A phenylalanine on one of the target's helices is the landmark of this site, with an aspartate beside it and a glutamine-rich loop nearby. The target is a STAS/SEC14 domain-containing protein from a Candidatus Thermofonsia Clade 1 bacterium, possibly just one domain of it.

Target sequence: MPISLDPHVAQKILFQRYVAPVNPEEDMLAAVQAIRDFAQQVQGNFFVISDARQFPVTFDVLVEALDLVRRQLVGVPVRFVVIGTDEMIRLAAEAIAQRQYGGFEAGKVFATDQEAFAYCLAELQKTA

The starting design is a 64-residue minibinder: DEELFVIKIKISDDITEEEIEEIVEKVVEEYRKKYPSPNYRVYYLSLVKGGFLFVYVGVKKKKN

In silico complex, binder last:
Amino acid sequence: MPISLDPHVAQKILFQRYVAPVNPEEDMLAAVQAIRDFAQQVQGNFFVISDARQFPVTFDVLVEALDLVRRQLVGVPVRFVVIGTDEMIRLAAEAIAQRQYGGFEAGKVFATDQEAFAYCLAELQKTA
Amino acid sequence: DEELFVIKIKISDDITEEEIEEIVEKVVEEYRKKYPSPNYRVYYLSLVKGGFLFVYVGVKKKKN
Repeated sequence: MPISLDPHVAQKILFQRYVAPVNPEEDMLAAVQAIRDFAQQVQGNFFVISDARQFPVTFDVLVEALDLVRRQLVGVPVRFVVIGTDEMIRLAAEAIAQRQYGGFEAGKVFATDQEAFAYCLAELQKTA
Repeated sequence: DEELFVIKIKISDDITEEEIEEIVEKVVEEYRKKYPSPNYRVYYLSLVKGGFLFVYVGVKKKKN
């Protein structure tokens, strides 16, 4: 199944959902491309919310994801938000802030869509 | 299929990025010696948190 995309251009939020069965290499490439495409539609900082609840992330997949972010998203003003409860997701959110991965802001992890959207909207009001 | 190792190393406040890289390289090289290419894939990440360096090392046996 391909990644499901729901762009909210006016709110500067790109929502994307991994839908099982996940093909990690193909679906992560599509997710990264969608972030790059969304960056062309908005100005300044924006959020991506990645719903990874159906994505059984292993450590090798996590390392590949961070490498993709480093190689493809350096310089993109994206802030990462993830929906998931997996330990690998939490590790990814912390690791993305390390300098070797591009120095992004540490990712935020939530259990539900509602929490993730509420966080993004609150943060965008601070910078409006 | 994948085996994960976590190495937690206390570091000083004044450690340099170069020193951190040296530590990570030594740790990973030990795993590459134990699990040599092409039979194994060794991959890793590191992060600094709370005065510690965490080195996560993954090892996966290649099929065929």

Every structure and binding outcome here is a computer prediction, and none has been measured. The binder approaches mainly through its second strand, which runs from the target's Phe59 and Asp60 to the loop around Gln98 and Gln100. Each variant is compared with the reference, meaning the best design so far.

The first mutation is Tyr43→Thr, in the binder's second strand, where the tyrosine lies against the target's Phe59, Asp60 and Val63. Predicted binding holds. The shorter threonine only grazes those residues, while the binder's Glu2 gains contact with Asp60. The ring seems dispensable in this setting, but removing it brings no clear gain, so the starting design remains the reference.

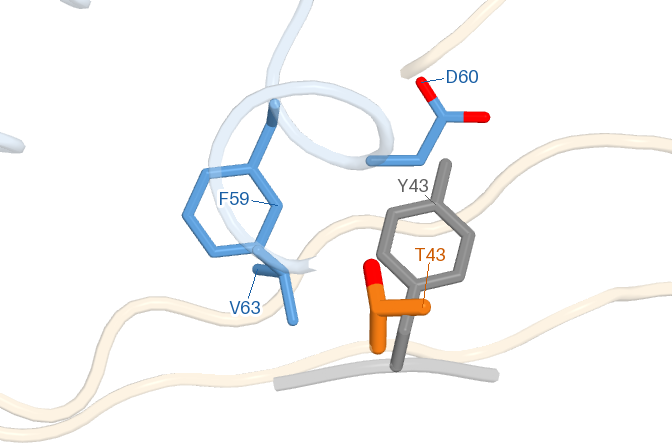
Tyr43→Thr beside the target's Phe59, Asp60 and Val63, with the old side chain gray, the new one orange and target residues blue. Dashes in these pictures mark polar contacts in a single prediction; the description keeps to bonds found in a majority of the models.

Glu17→Asp shortens a side chain on the binder's helix that rests against the target's Arg99. Introducing it leaves the computed affinity about where it was. Aspartate hardly reaches the arginine, and the binder's Ser46 picks up a hydrogen bond to the target's Gln100. Either these changes offset each other or neither matters much, and Glu17 stays.

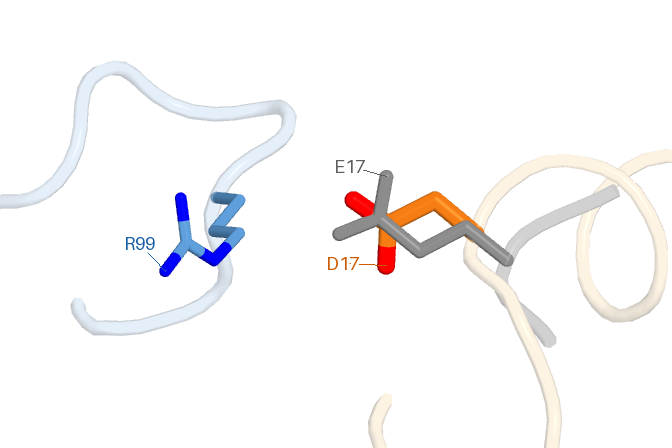
Glu17→Asp with the target's Arg99.

Lys49→Arg alters a residue in the binder's second strand that leans on the target's Glu94 and forms a salt bridge with it. This leaves predicted affinity essentially as is. Arginine keeps the salt bridge, though not the packing, which suggests that the positive charge counts for more than the shape carrying it. The reference keeps its lysine.

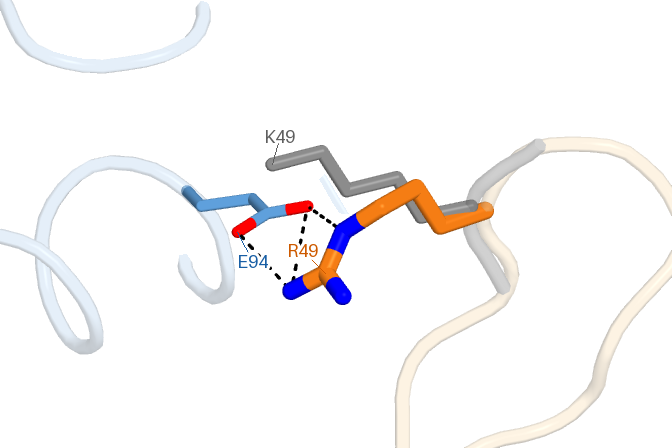
Lys49→Arg with the target's Glu94.

Lys49→Trp puts a large aromatic ring in place of that same partner of Glu94. After this mutation, the modelled affinity is lower. Tryptophan finds no lasting contact with the target, and the binder's Leu47 loses touch with the target's Ala95. A neutral ring cannot replace the ion pair, which is probably much of the cost.

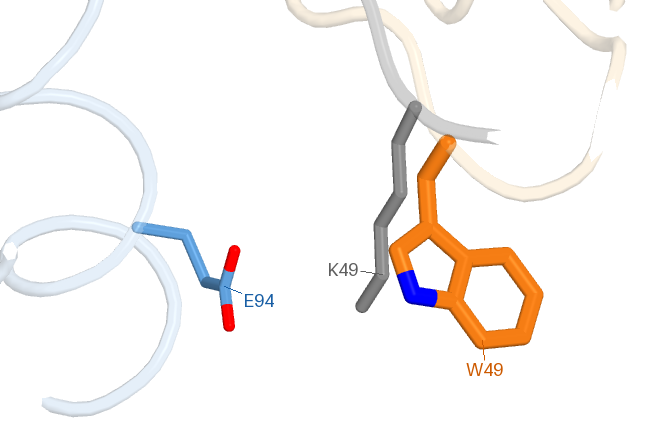
Lys49→Trp with the target's Glu94.

In the middle of the same strand, Leu45→Trp enlarges a side chain that nestles against the target's Phe59 and Ala95. This variant is predicted to be a far weaker binder than the reference. It has no reliable bound arrangement, so there are no new contacts to interpret. My guess is that this hydrophobic space between the target's helices is too tight for an indole.

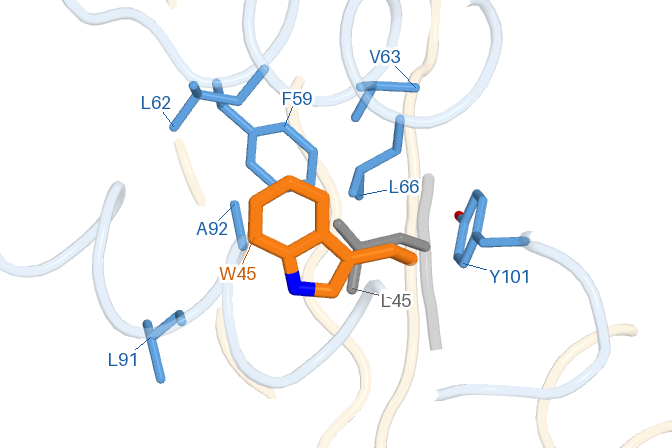
Leu45→Trp with the target's Phe59, Leu62, Val63, Leu66, Leu91, Ala92 and Tyr101.

Next door, Ser46→Tyr changes a binder residue whose backbone hydrogen-bonds to the target's Gln100. Predicted binding improves, and this variant becomes the reference. Tyrosine keeps that bond, adds a backbone bond to the target's Tyr101 and lies against Gln100. The binder's Leu45 now reaches Tyr101 too, although its Arg41 loses a salt bridge to the target's Asp60. The ring plausibly steadies the strand against the loop, helping the backbone to pair with it.

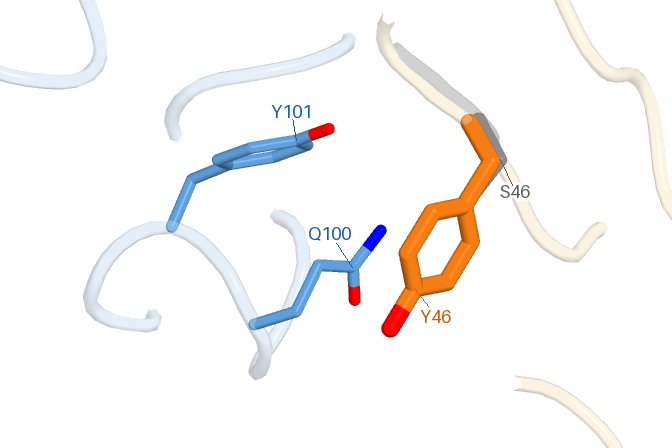
Ser46→Tyr with the target's Gln100 and Tyr101.

Glu21→Gly removes a side chain from the binder's helix that has no persistent contact with the target. Introducing it makes little difference to the expected affinity. Glycine makes no contact either, as suits a position outside the interface. It can destabilize a helix, but no such cost is evident here, and the reference is unchanged.

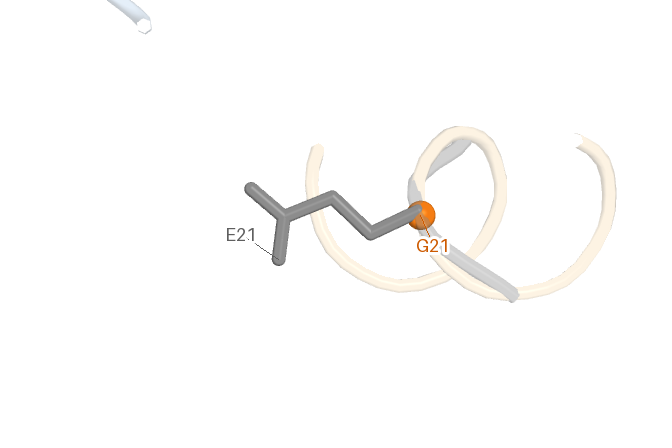
Glu21→Gly, with no target residue close enough to be drawn.

Leu4→Glu brings a charge into the binder's first strand, where leucine sits against the target's Phe59. This sharply weakens predicted affinity. Glutamate still touches the ring, but the binder's Glu2 loses its hydrogen bond to the Phe59 backbone. Contact alone is evidently not enough: a carboxylate is costly to strip of water, and an aromatic face offers little in return.

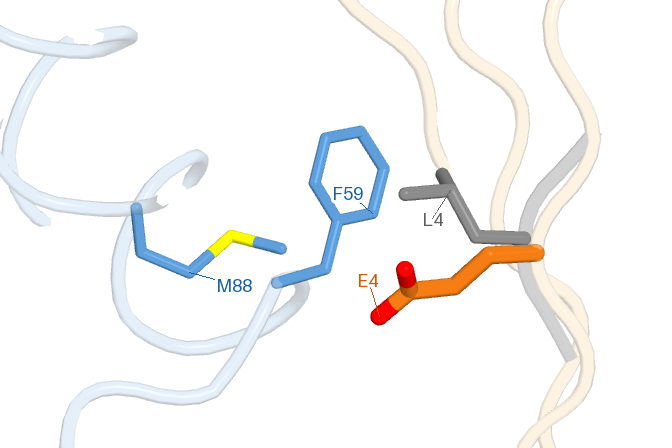
Leu4→Glu with the target's Phe59 and Met88.

Leu4→Asn replaces the same leucine on Phe59 with a neutral, polar side chain of similar size. After this mutation, the computed affinity is much lower. Asparagine makes only glancing contact with the ring. Since the amide and the acid both fare badly, the likely common cause is the loss of a hydrophobic partner for Phe59, and Leu4 is retained.

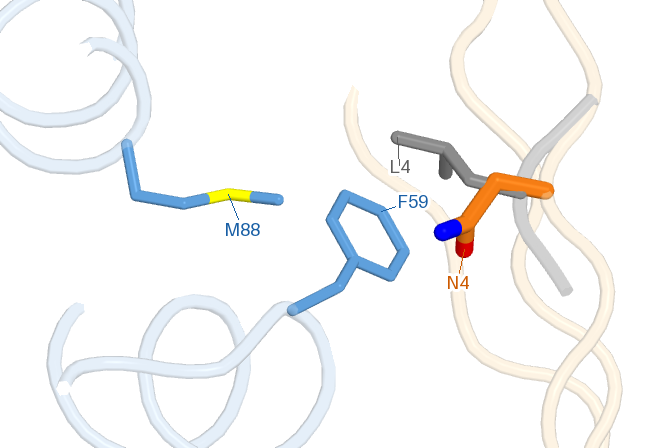
Leu4→Asn with the target's Phe59 and Met88.

Tyr43→Thr now returns in the reference carrying Tyr46, where the binder's Tyr43 touches the target's Phe59 and Asp60. The variant is predicted to bind more strongly, and it becomes the new reference. Threonine settles against the target's Val63, the binder's Glu2 gains contact with Asp60, and Arg41 recovers its salt bridge to that aspartate. Perhaps the smaller side chain lets this end of the strand seat better once Tyr46 holds the other. The same mutation was neutral earlier, so its value depends on the background.

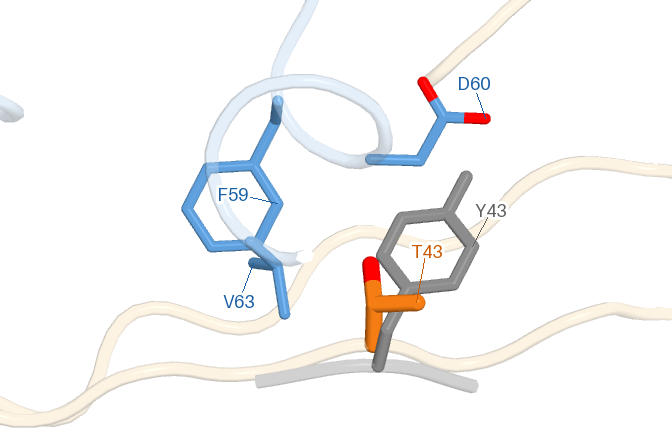
Tyr43→Thr in the Tyr46 background, with the target's Phe59, Asp60 and Val63.

Tyr46→Met swaps out the binder residue that lies along the target's Gln100 and bonds through its backbone to Gln100 and Tyr101. Modelled binding worsens greatly. Methionine still touches Gln100, but the backbone hydrogen bonds are gone. Its main chain has the same donor and acceptor as tyrosine's, so I infer that the side chain influences whether they line up with the loop.

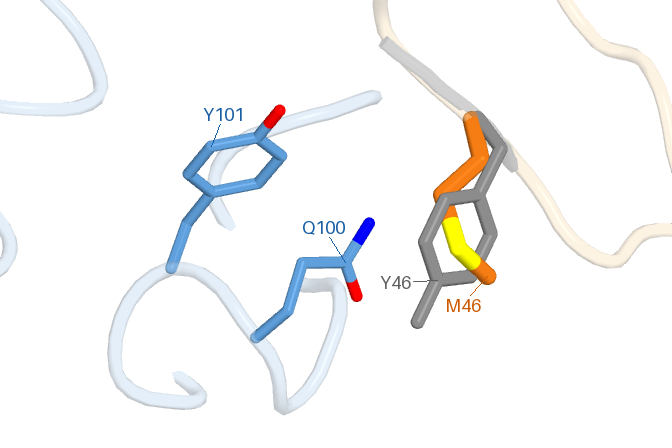
Tyr46→Met with the target's Gln100 and Tyr101.

Glu3→Thr falls in the binder's first strand, at a position with no regular target contact. Introducing it leaves predicted affinity roughly unchanged. Threonine also stays clear of the target. Neighboring side chains in a strand point opposite ways, so this one presumably faces away from the surface that Leu4 meets. The mutation is not carried forward.

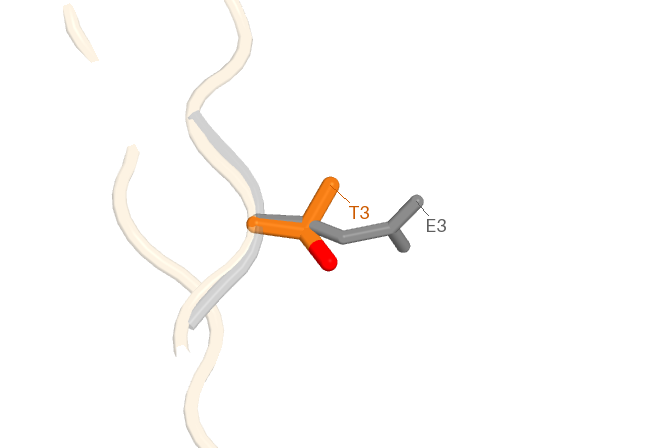
Glu3→Thr, with no target residue near enough to be shown.

Gly58→Leu adds a side chain in the binder's third strand, where glycine only brushes the target's Phe59. This weakens the computed affinity. Leucine does meet Phe59, and the binder gains a hydrogen bond from Thr43 to Asp60 and a contact from Leu45 to the target's Leu62. However, the binder's Glu2 loses both its contact with Phe59 and its hydrogen bonds to the backbone of Phe59 and Asp60. The added bulk seems to displace something more valuable than it supplies, so glycine stays.

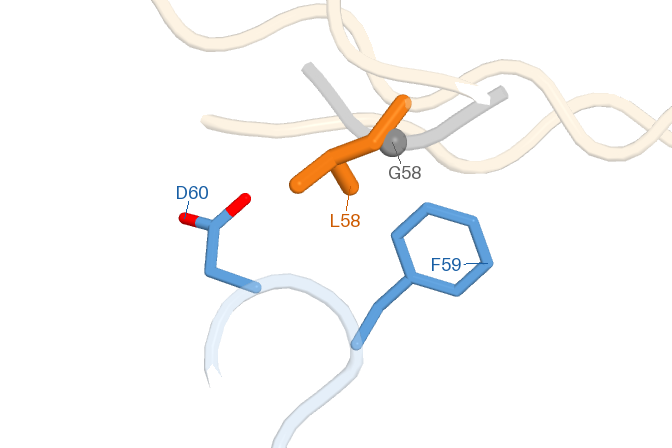
Gly58→Leu with the target's Phe59 and Asp60.

Val48→Asn changes a residue in the binder's second strand whose backbone hydrogen-bonds to the target's Gln98. After this mutation, the expected affinity is lower. Asparagine is left just skimming Gln98, and the binder's Tyr46 also loses its backbone bond to Tyr101. Branched valine favors an extended strand much more than asparagine does, which could explain why the pairing loosens beyond the mutated position.

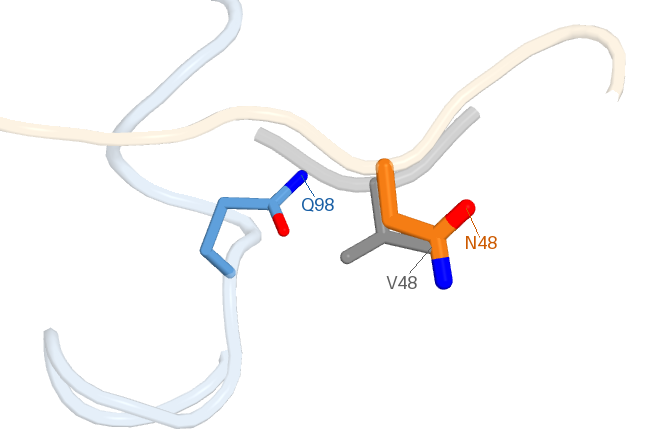
Val48→Asn with the target's Gln98.

Leu45→Pro replaces the binder leucine that, in the current reference, contacts the target's Phe59, Leu91 and Tyr101. The variant is predicted to bind far more weakly than the reference, and no trustworthy complex emerges. Proline has less reach, lacks a backbone amide hydrogen and tends to distort strands. Taken with the tryptophan result, this suggests a position that needs both the right volume and a regular backbone.

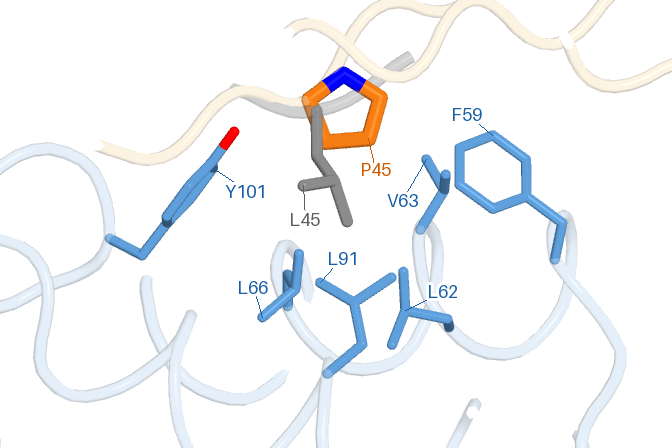
Leu45→Pro with the target's Phe59, Leu62, Val63, Leu66, Leu91 and Tyr101.

Tyr46→Leu puts a branched aliphatic group in place of the binder tyrosine that rests on Gln100 and pairs with Gln100 and Tyr101. Predicted binding worsens. Like methionine, leucine keeps the Gln100 contact but loses the backbone bonds, so hydrophobicity alone appears insufficient. The binder's Leu45 gains contact with the target's Ala95, though the contacts do not clearly explain why the drop is smaller than with methionine.

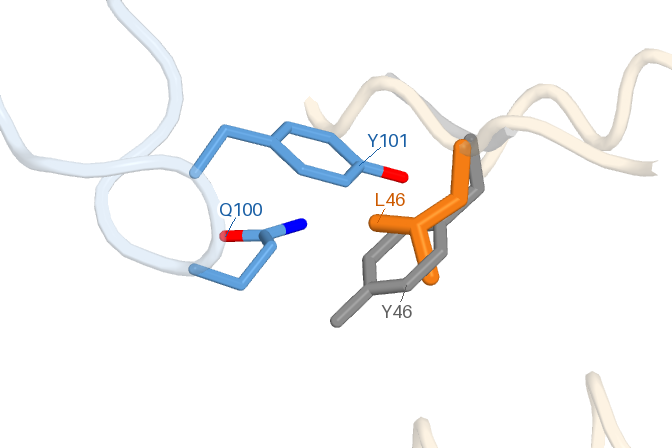
Tyr46→Leu with the target's Gln100 and Tyr101.

Lys49→Leu removes the charge from the binder residue that lies against the target's Glu94 and forms a salt bridge with it. Introducing it decreases the modelled affinity. Leucine still touches Glu94 but cannot form the ion pair, and the binder's Leu47 loses its own contact with that glutamate. With arginine tolerated and both neutral replacements penalized, charge is the simplest explanation.

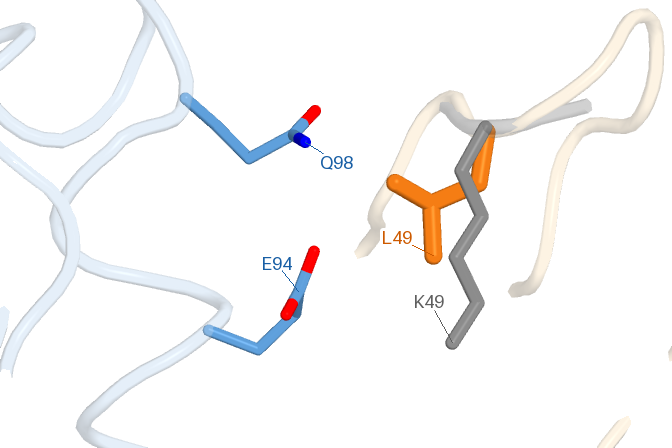
Lys49→Leu with the target's Glu94 and Gln98.

The best design overall carries Ser46→Tyr and Tyr43→Thr. It is predicted to bind better than the starting design, and its interface is modelled with confidence.

Final sequence: DEELFVIKIKISDDITEEEIEEIVEKVVEEYRKKYPSPNYRVTYLYLVKGGFLFVYVGVKKKKN

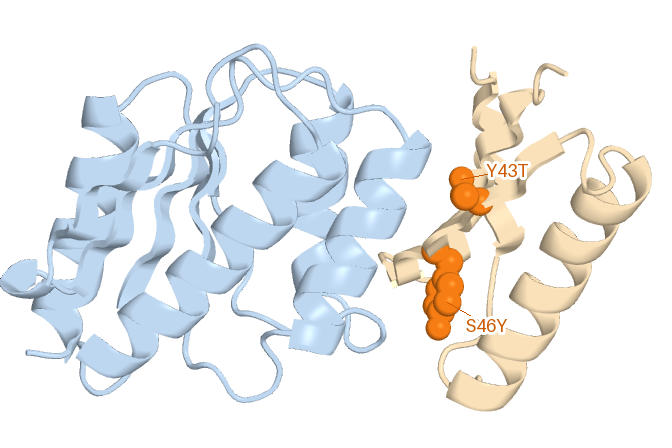
The whole final complex, with the target pale blue, the binder pale orange and the side chains that differ from the start as orange spheres.

Against this target, the predictions favor a hydrophobic seat for Phe59, built from the binder's Leu4, Leu45 and Tyr56. Avoid polar side chains at binder position 4, and tryptophan or proline at 45. Close by, they favor leaving room: glycine at 58 preserves Glu2's hydrogen bonds to the target backbone, and threonine at 43 fits against the target's Val63, with a benefit seen only once Tyr46 is present.

Along the target's loop from Gln98 to Tyr101, the predictions favor a strand that can make backbone hydrogen bonds. Tyrosine at binder position 46 does better than serine, leucine or methionine, and valine at 48 does better than asparagine. Position 49 needs a positive charge, lysine or arginine, facing the target's Glu94. The binder's Arg41 and Lys60 likewise pair with the target's Asp60, and Leu47 covers Glu94, Ala95 and Gln98, though these positions were never varied. Binder positions 3, 17 and 21 tolerate the mutations tried, so the modelled affinity seems to rest chiefly on enclosing Phe59, pairing with the loop and matching the charge of Glu94.